An arginine stands beside a patch of leucine and aromatic side chains on the target, an HTH araC/xylS-type domain-containing protein from Pseudoalteromonas. The binder is a helical minibinder of 93 residues. Every structure and binding outcome here is a computed prediction, and none comes from an experiment.

Target sequence, possibly one domain of the protein: MLSLFKGVDSAAVLFIAKVDKVLNCLYSDASLSVSQLAKKVALSERQLHRKLTSVAAVTPNEYIRQYRLFQSLPMLRQGSSISQVSHEVGFNSPAYFSACFKKQFSMTPKQYVQSTSDTEG

Starting binder: MSKKEKEKQFEKFAKNQAKDFAGLFRAMPEEKKEKALEDLYKEFVSSSLTYAANQYDEEDLKKLEEALEKGESSPLLEEVEEGVEKMEEIIKQ

Predicted structure:
């Protein structure tokens, strides 16, 4: 039981939880900036960049993009169109959303939807 | 929100995330599945911990931090572990 948590950095978990709490409220706004995120977590942009790089090996912009992509998964499974989902999770275009999705998950959003539809029927 | 309502929300989160991750696993190219299984497992544990931490107030977060630092069990960690077990069941189907 406790072996599942071996190597888990508690400070990293708590920091990511703080960032995620803010993103839960803001991720769908396509105009969300790194500056806004940093202010909401009471850090400078430089501090936010340093901590996310240290904890998650990503820049703040990369983290926001990854967060949005993970939020899209349940929406896609529930049958919303790719175009609708891309806008709801804060991307400016469905084409860019699909390209980022493929880079992140090694499959297109359409492929993902097909894989879940075959198993939920 | 009551304790029972938080537990139900976490169970719903864990079940839905397990479905999301199982769908990713099934859709991956076969040559990537063996390497990806460990990575998805780690991602599931990490995201489950952050979700649980977000559902609880500062007192509960302090208890979570202390349990993680001491390697002790806590109600939050037990909930995450149950979610991991459910994900493993779904992936193995």
């Amino acid at each position: 039981m406790l072996s599942l948590f071996k190597g888990v950095d508690s400070a990293a978990v708590l920091f990511i939880a703080k960032v995620d709490k803010v993103l839960n409220c803001l991720y769908s706004d396509a105009s969300l900036s790194v500056s806004q995120l940093a202010k909401k977590v009471a850090l400078s942009e430089r501090q936010l960049h340093r901590k996310l790089t240290s904890v998650a090996a990503v820049t703040p912009n990369e983290y926001i993009r990854q967060y949005r992509l993970f939020q899209s998964l349940p929406m896609l499974r529930q049958g919303s169109s790719i175009s609708q989902v891309s806008h709801e999770v804060g991307f400016n275009s469905p084409a860019y959303f699909s390209a980022c999705f493929k880079k992140q998950f090694s499959m297109t959003p359409k492929q993902y939807v097909q894989s879940t539809s075959d198993t939920e029927g | 929100m009551s304790k029972k309502e938080k537990e139900k929300q976490f169970e719903k989160f864990a079940k839905n995330q397990a479905k999301d991750f199982a769908g990713l696993f099934r859709a991956m190219p076969e040559e990537k599945k063996e390497k990806a299984l460990e990575d998805l497992y780690k991602e599931f544990v990490s995201s489950s911990l952050t979700y649980a931490a977000n559902q609880y107030d500062e007192e509960d977060l302090k208890k979570l931090e202390e349990a993680l630092e001491k390697g002790e069990s806590s109600p939050l960690l037990e909930e995450v572990e149950e979610g991991v077990e459910k994900m493993e069941e779904i992936i193995k189907q």

The binder's first helix lies against that arginine, target Arg77, and the neighbouring patch. Its other helices mainly cover the target's N-terminal stretch. All substitutions are in the binder, and each mutant is compared with the parent, meaning the best design so far.

Q: Binder Asn16, in helix 1, only grazes target Arg77. How would you rate p.Asn16Ser?

A: Beneficial, by prediction, and the mutant becomes the parent. Ser16 hydrogen-bonds to Arg77, with backbone bonding involved too. The shorter side chain probably lets the polar groups line up better.

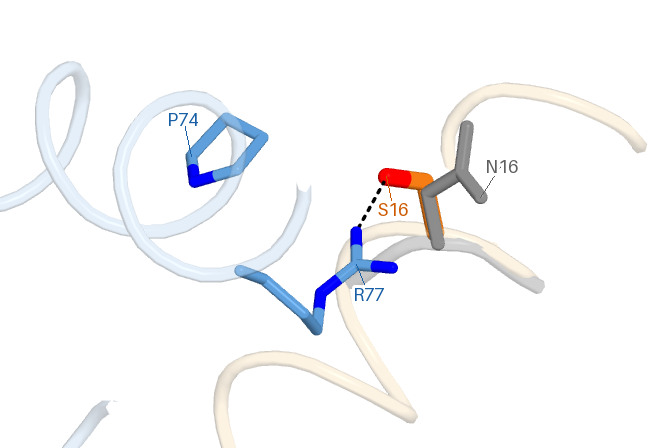
The p.Asn16Ser site, with the old side chain gray, the new one orange, and target Pro74 and Arg77 blue. Throughout, dashed lines are the polar contacts of just the one model drawn; only those that persist from model to model count as bonds in the text.

Q: Binder Asp20, in helix 1, forms a salt bridge with target Arg77, rests against Leu73 and Pro74, and makes a backbone hydrogen bond to Tyr112. Is p.Asp20Thr a gain-of-affinity substitution?

A: No, predicted affinity falls sharply, and the mutant cannot be placed reliably on the target. Threonine is neutral and branched, so it likely loses both the charge pairing and aspartate's fit.

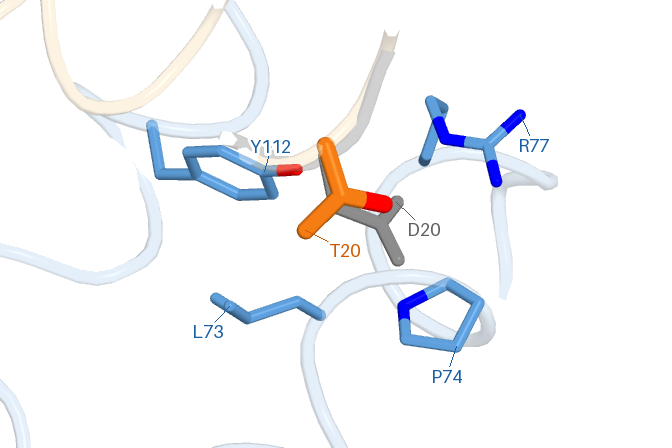
The p.Asp20Thr site with target Leu73, Pro74, Arg77 and Tyr112.

Q: Binder Gly23, in helix 1, makes a backbone hydrogen bond to target Ser115. Does p.Gly23Val help or harm binding?

A: It harms predicted binding. Valine meets target Tyr112 and Ser115, but binder Ser16 and Asp20 lose their backbone hydrogen bonds to the target. Although other contacts form, the added bulk seems to nudge the helix out of its better position.

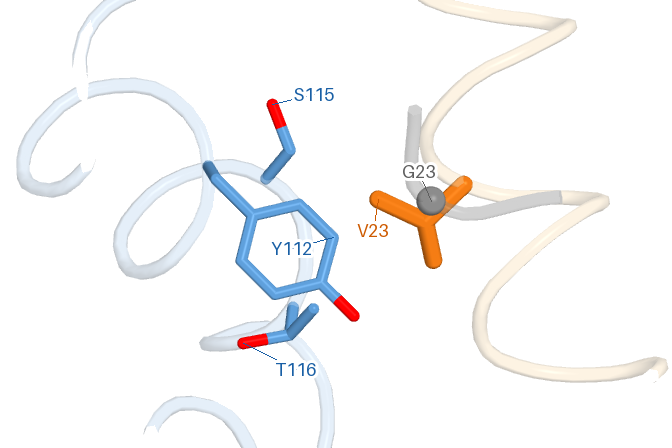
The p.Gly23Val site with target Tyr112, Ser115 and Thr116.

Q: Binder Ser73, in the loop between helices 3 and 4, brushes target Met1. Would you keep or drop p.Ser73Asp?

A: Drop it; modelled binding suffers badly, and no dependable complex emerges. Serine's faint contact does not explain so large a loss.

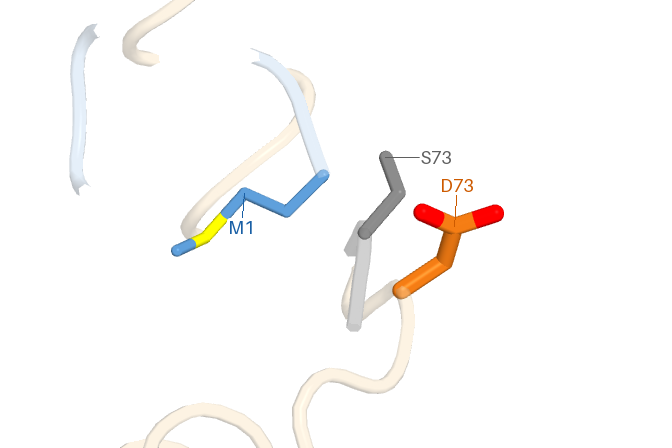
The p.Ser73Asp mutant laid onto the parent's pose, with target Met1.

Q: Binder Ala27, in helix 1, sits against target Met107, while binder Ala67, in helix 3, has no lasting target contact. With p.Ala27Ser and p.Ala67Thr together, would the complex be more or less stable?

A: Much less stable, the prediction says, with no trustworthy bound arrangement. A hydroxyl may suit the greasy methionine poorly, or threonine may strain helix 3, but the effects cannot be separated.

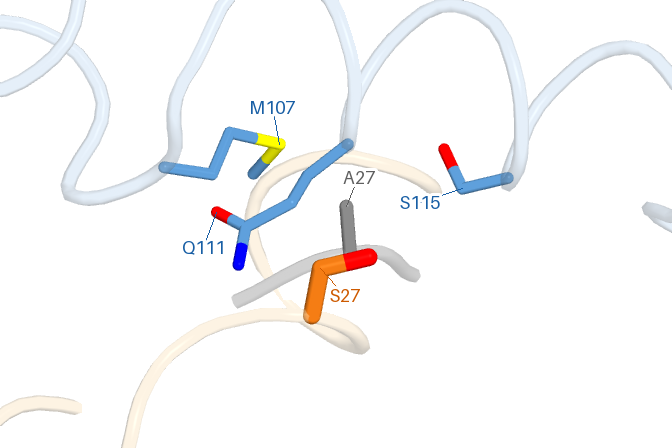
The p.Ala27Ser site with target Met107, Gln111 and Ser115.

Q: Binder Asn54, in helix 2, lies against target Ala17 and Lys21 and hydrogen-bonds to the Ala17 backbone. Does p.Asn54Asp weaken or strengthen the association?

A: It greatly weakens the computed association, leaving the binder's placement uncertain. An acid near lysine looks attractive, but aspartate cannot donate a hydrogen bond to a backbone carbonyl as asparagine can, which may be the cost.

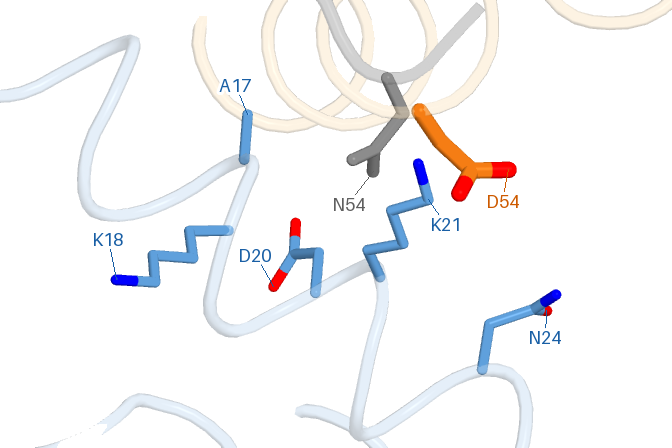
The p.Asn54Asp mutant laid onto the parent's pose, with target residues including Ala17 and Lys21.

Q: Binder Ser47, in helix 2, makes no consistent contact with the target. How would you rate p.Ser47Arg?

A: Strongly beneficial, by prediction, and it joins Ser16 in the parent. Arg47 reaches target Phe70. Arginine's long chain and flat, charged tip both suit an aromatic ring, so it plausibly fills a gap that serine cannot span.

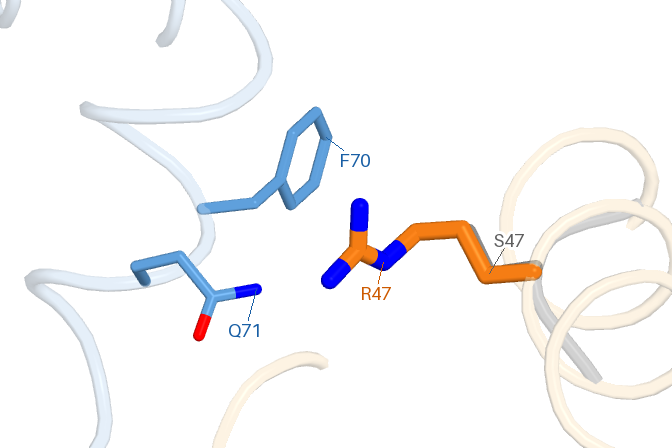
The p.Ser47Arg site with target Phe70 and Gln71.

Q: Binder Ser16 hydrogen-bonds to target Arg77, and binder Leu49, in helix 2, nestles among target Phe5, Val8 and Val13. Do p.Ser16Lys and p.Leu49His together gain affinity?

A: No, expected affinity drops steeply, and no convincing complex forms. Lysine would bring like charge toward Arg77, and histidine would put polar atoms in a hydrophobic cluster. Either or both could be responsible.

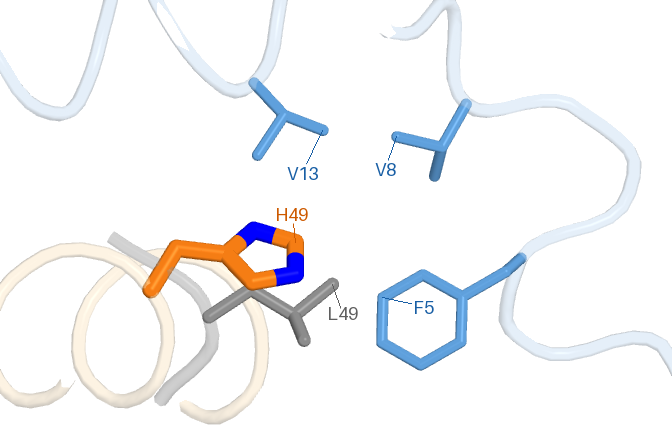
The p.Leu49His site with target Phe5, Val8 and Val13.

Q: In this parent, binder loop residue Ser73 has no persistent target contact. Does p.Ser73Glu help or harm?

A: It harms modelled binding, although glutamate also stays clear of the target. Elsewhere, hydrogen bonds to target Ser106 and Met1 appear, while some packing against Ala17 and Ser10 is lost. These shifts offer no clear cause.

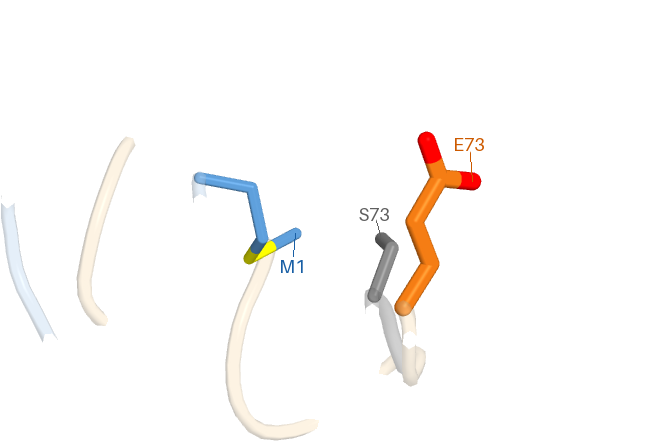
The p.Ser73Glu site with target Met1.

Q: Binder Ala27 still rests against target Met107. Would you keep or drop p.Ala27Pro?

A: Drop it; predicted binding suffers. Proline retains Met107 and also touches target Ser115, but it lacks the backbone hydrogen that a helix uses. Strain in helix 1 may outweigh the extra contact.

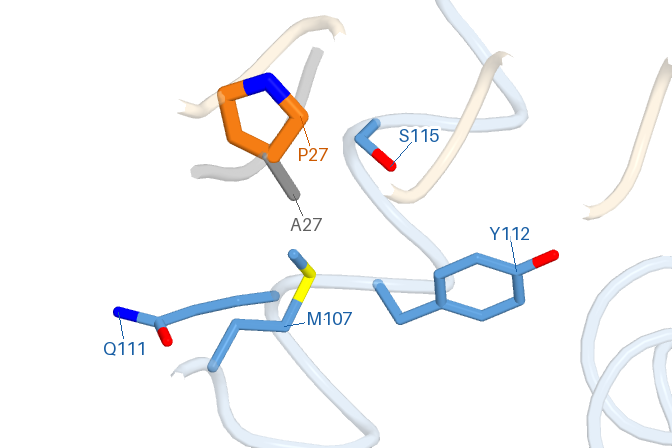
The p.Ala27Pro site with target Met107, Gln111, Tyr112 and Ser115.

Q: Neither binder Tyr41, in helix 2, nor binder Glu72, in a loop, steadily touches the target in this parent. With p.Tyr41Lys and p.Glu72Ile, would the complex be more or less stable?

A: More stable, as computed, so both pass into the parent. Lys41 skims target Leu4, Ile72 skims target Leu2, and binder Lys32 gains a hydrogen bond to target Ser106. These modest contacts leave the cause uncertain, and neither substitution can be credited alone.

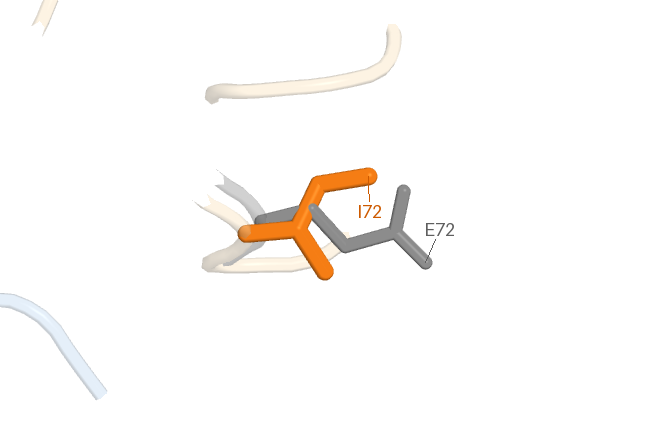
The p.Glu72Ile site, with no target residue near enough to draw.

Q: Binder Leu24, in helix 1, sits among target Leu73, Phe105, Met107 and Tyr112. Does p.Leu24Phe weaken or strengthen the association?

A: It weakens the predicted association severely. Phenylalanine keeps the same neighbours, and binder Asp20 gains contact with Tyr112, but target Arg77 loses its backbone hydrogen bond with binder Ser16 and its contact with binder Lys19. The ring is probably too bulky for the pocket and shifts the helix.

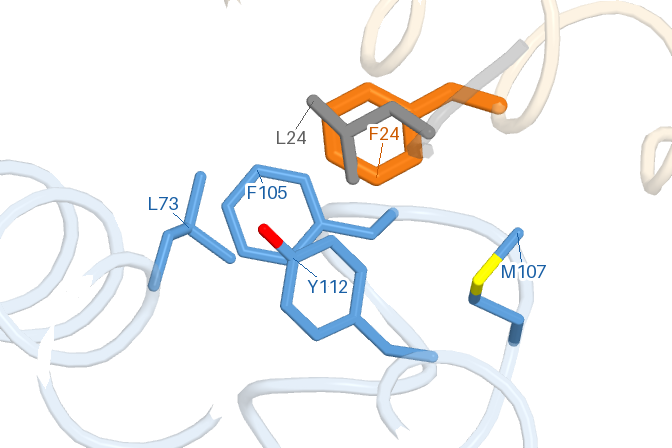
The p.Leu24Phe site with target Leu73, Phe105, Met107 and Tyr112.

Q: Binder Glu31, in helix 2, has no regular partner on the target. How would you rate p.Glu31Asp?

A: Neutral, by prediction, so the parent stays. Aspartate finds no partner either, and binder Asn54 stops leaning on target Lys21. Keeping the same charge outside the interface likely changes little.

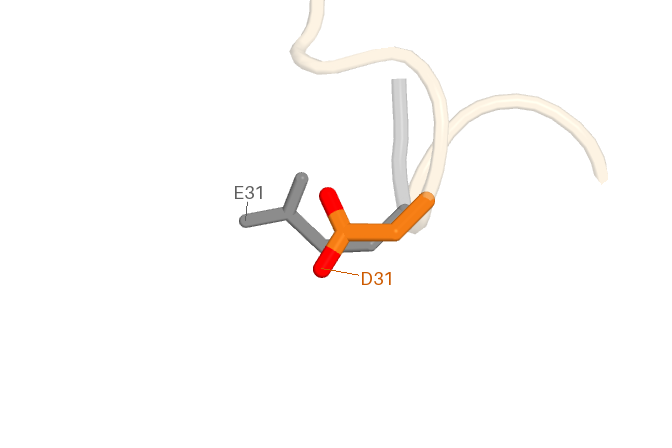
The p.Glu31Asp site, with no target residue close enough to show.

Q: Binder Ser73 now lightly touches target Leu2 from its loop. Is p.Ser73Glu a gain-of-affinity substitution in this parent?

A: No, computed affinity is about unchanged, and the parent stays. Glutamate makes the same slight contact. Its earlier penalty may have depended on the neighbouring acid at binder position 72, which is now isoleucine.

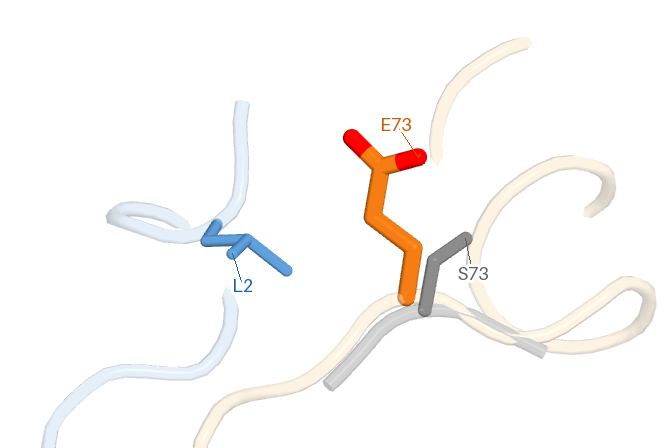
The p.Ser73Glu site with target Leu2.

Q: Binder Thr50, in helix 2, contacts target Val13, Ile16 and Ala17 and hydrogen-bonds to the target's own Asp20. Does p.Thr50Val help or harm?

A: Neither, really, in the prediction, and it is not carried forward. Valine lies against target Ile16, Ala17 and Asp20 without the hydrogen bond, and binder Glu69 loses its bond to target Ser10. Shape seems to matter more here than the hydroxyl.

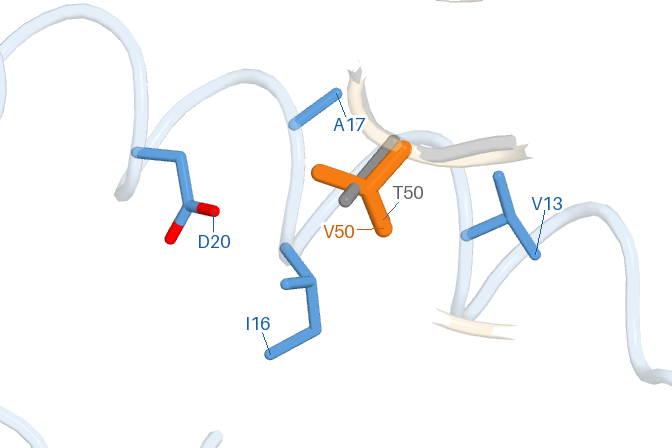
The p.Thr50Val site with target Val13, Ile16, Ala17 and Asp20.

Q: Binder Gly71, in a loop, just reaches target Leu2. Would you keep or drop p.Gly71Asn?

A: Either way; modelled binding hardly shifts, and the parent retains glycine. Asparagine brushes target Leu2 and Lys6, presumably too lightly to matter.

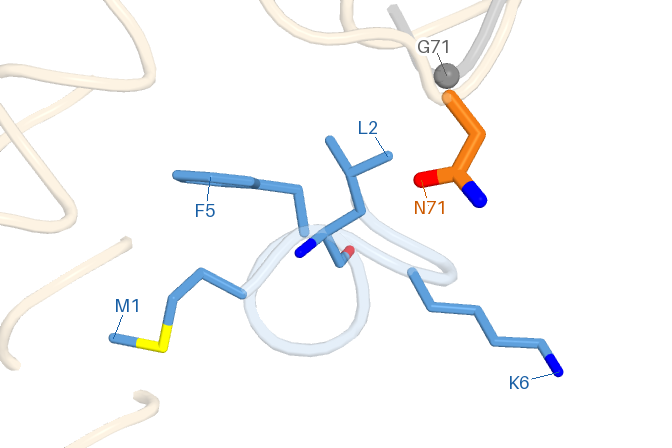
The p.Gly71Asn site with target Met1, Leu2, Phe5 and Lys6.

Q: Binder Asp20 still pairs with target Arg77 and contacts Leu73, Pro74 and Tyr112, while binder Gly71 grazes target Leu2. With p.Asp20Glu and p.Gly71Trp, would the complex be more or less stable?

A: Far less stable, by prediction, with no reliable binding position. Glutamate keeps the charge but may be too long, and tryptophan may crowd the loop. The blame cannot be assigned to either alone.

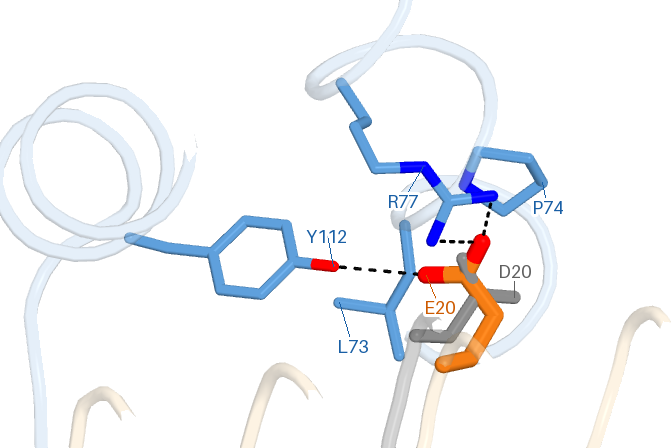
The p.Asp20Glu site with target Leu73, Pro74, Arg77 and Tyr112.

The best design overall carries p.Asn16Ser, p.Tyr41Lys, p.Ser47Arg and p.Glu72Ile. It is predicted to bind far better than the starting binder, and its interface is modelled with confidence.

Final binder: MSKKEKEKQFEKFAKSQAKDFAGLFRAMPEEKKEKALEDLKKEFVSRSLTYAANQYDEEDLKKLEEALEKGISSPLLEEVEEGVEKMEEIIKQ

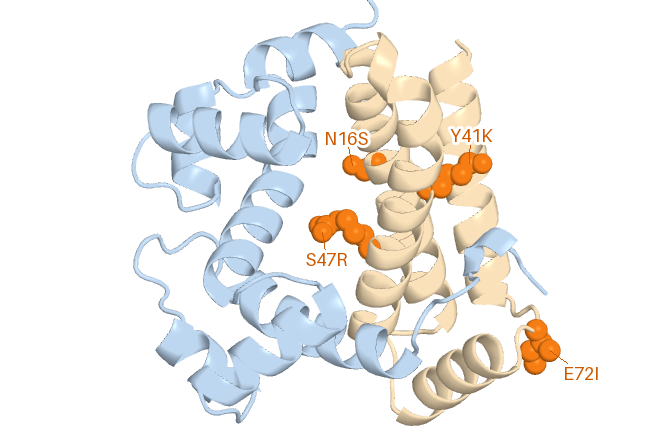
The whole final complex, with the target pale blue, the binder pale orange, and side chains that differ from the start as orange spheres.

Along binder helix 1, the predictions favor a close fit: serine at 16 and aspartate at 20 to engage target Arg77, glycine at 23, leucine at 24 in the hydrophobic pocket, and alanine at 27 against target Met107.

In helix 2, they favor arginine at 47 to reach target Phe70, a small branched residue such as threonine or valine at 50, and asparagine at 54 for the target's backbone. Binder Val45, Leu49, Leu61, Leu68, Leu77, Val80 and Val84 supply hydrophobic cover for the target's N-terminal stretch, though none is tested alone. Lys41 and Ile72 are favored as a pair.

The predictions argue against extra bulk at binder positions 23 and 24, proline at 27, threonine at 20, and aspartate at 54 or 73, while glutamate at 73 is at best neutral. Added contact appears to pay only when the existing hydrogen bonds and the shape of the helices are preserved.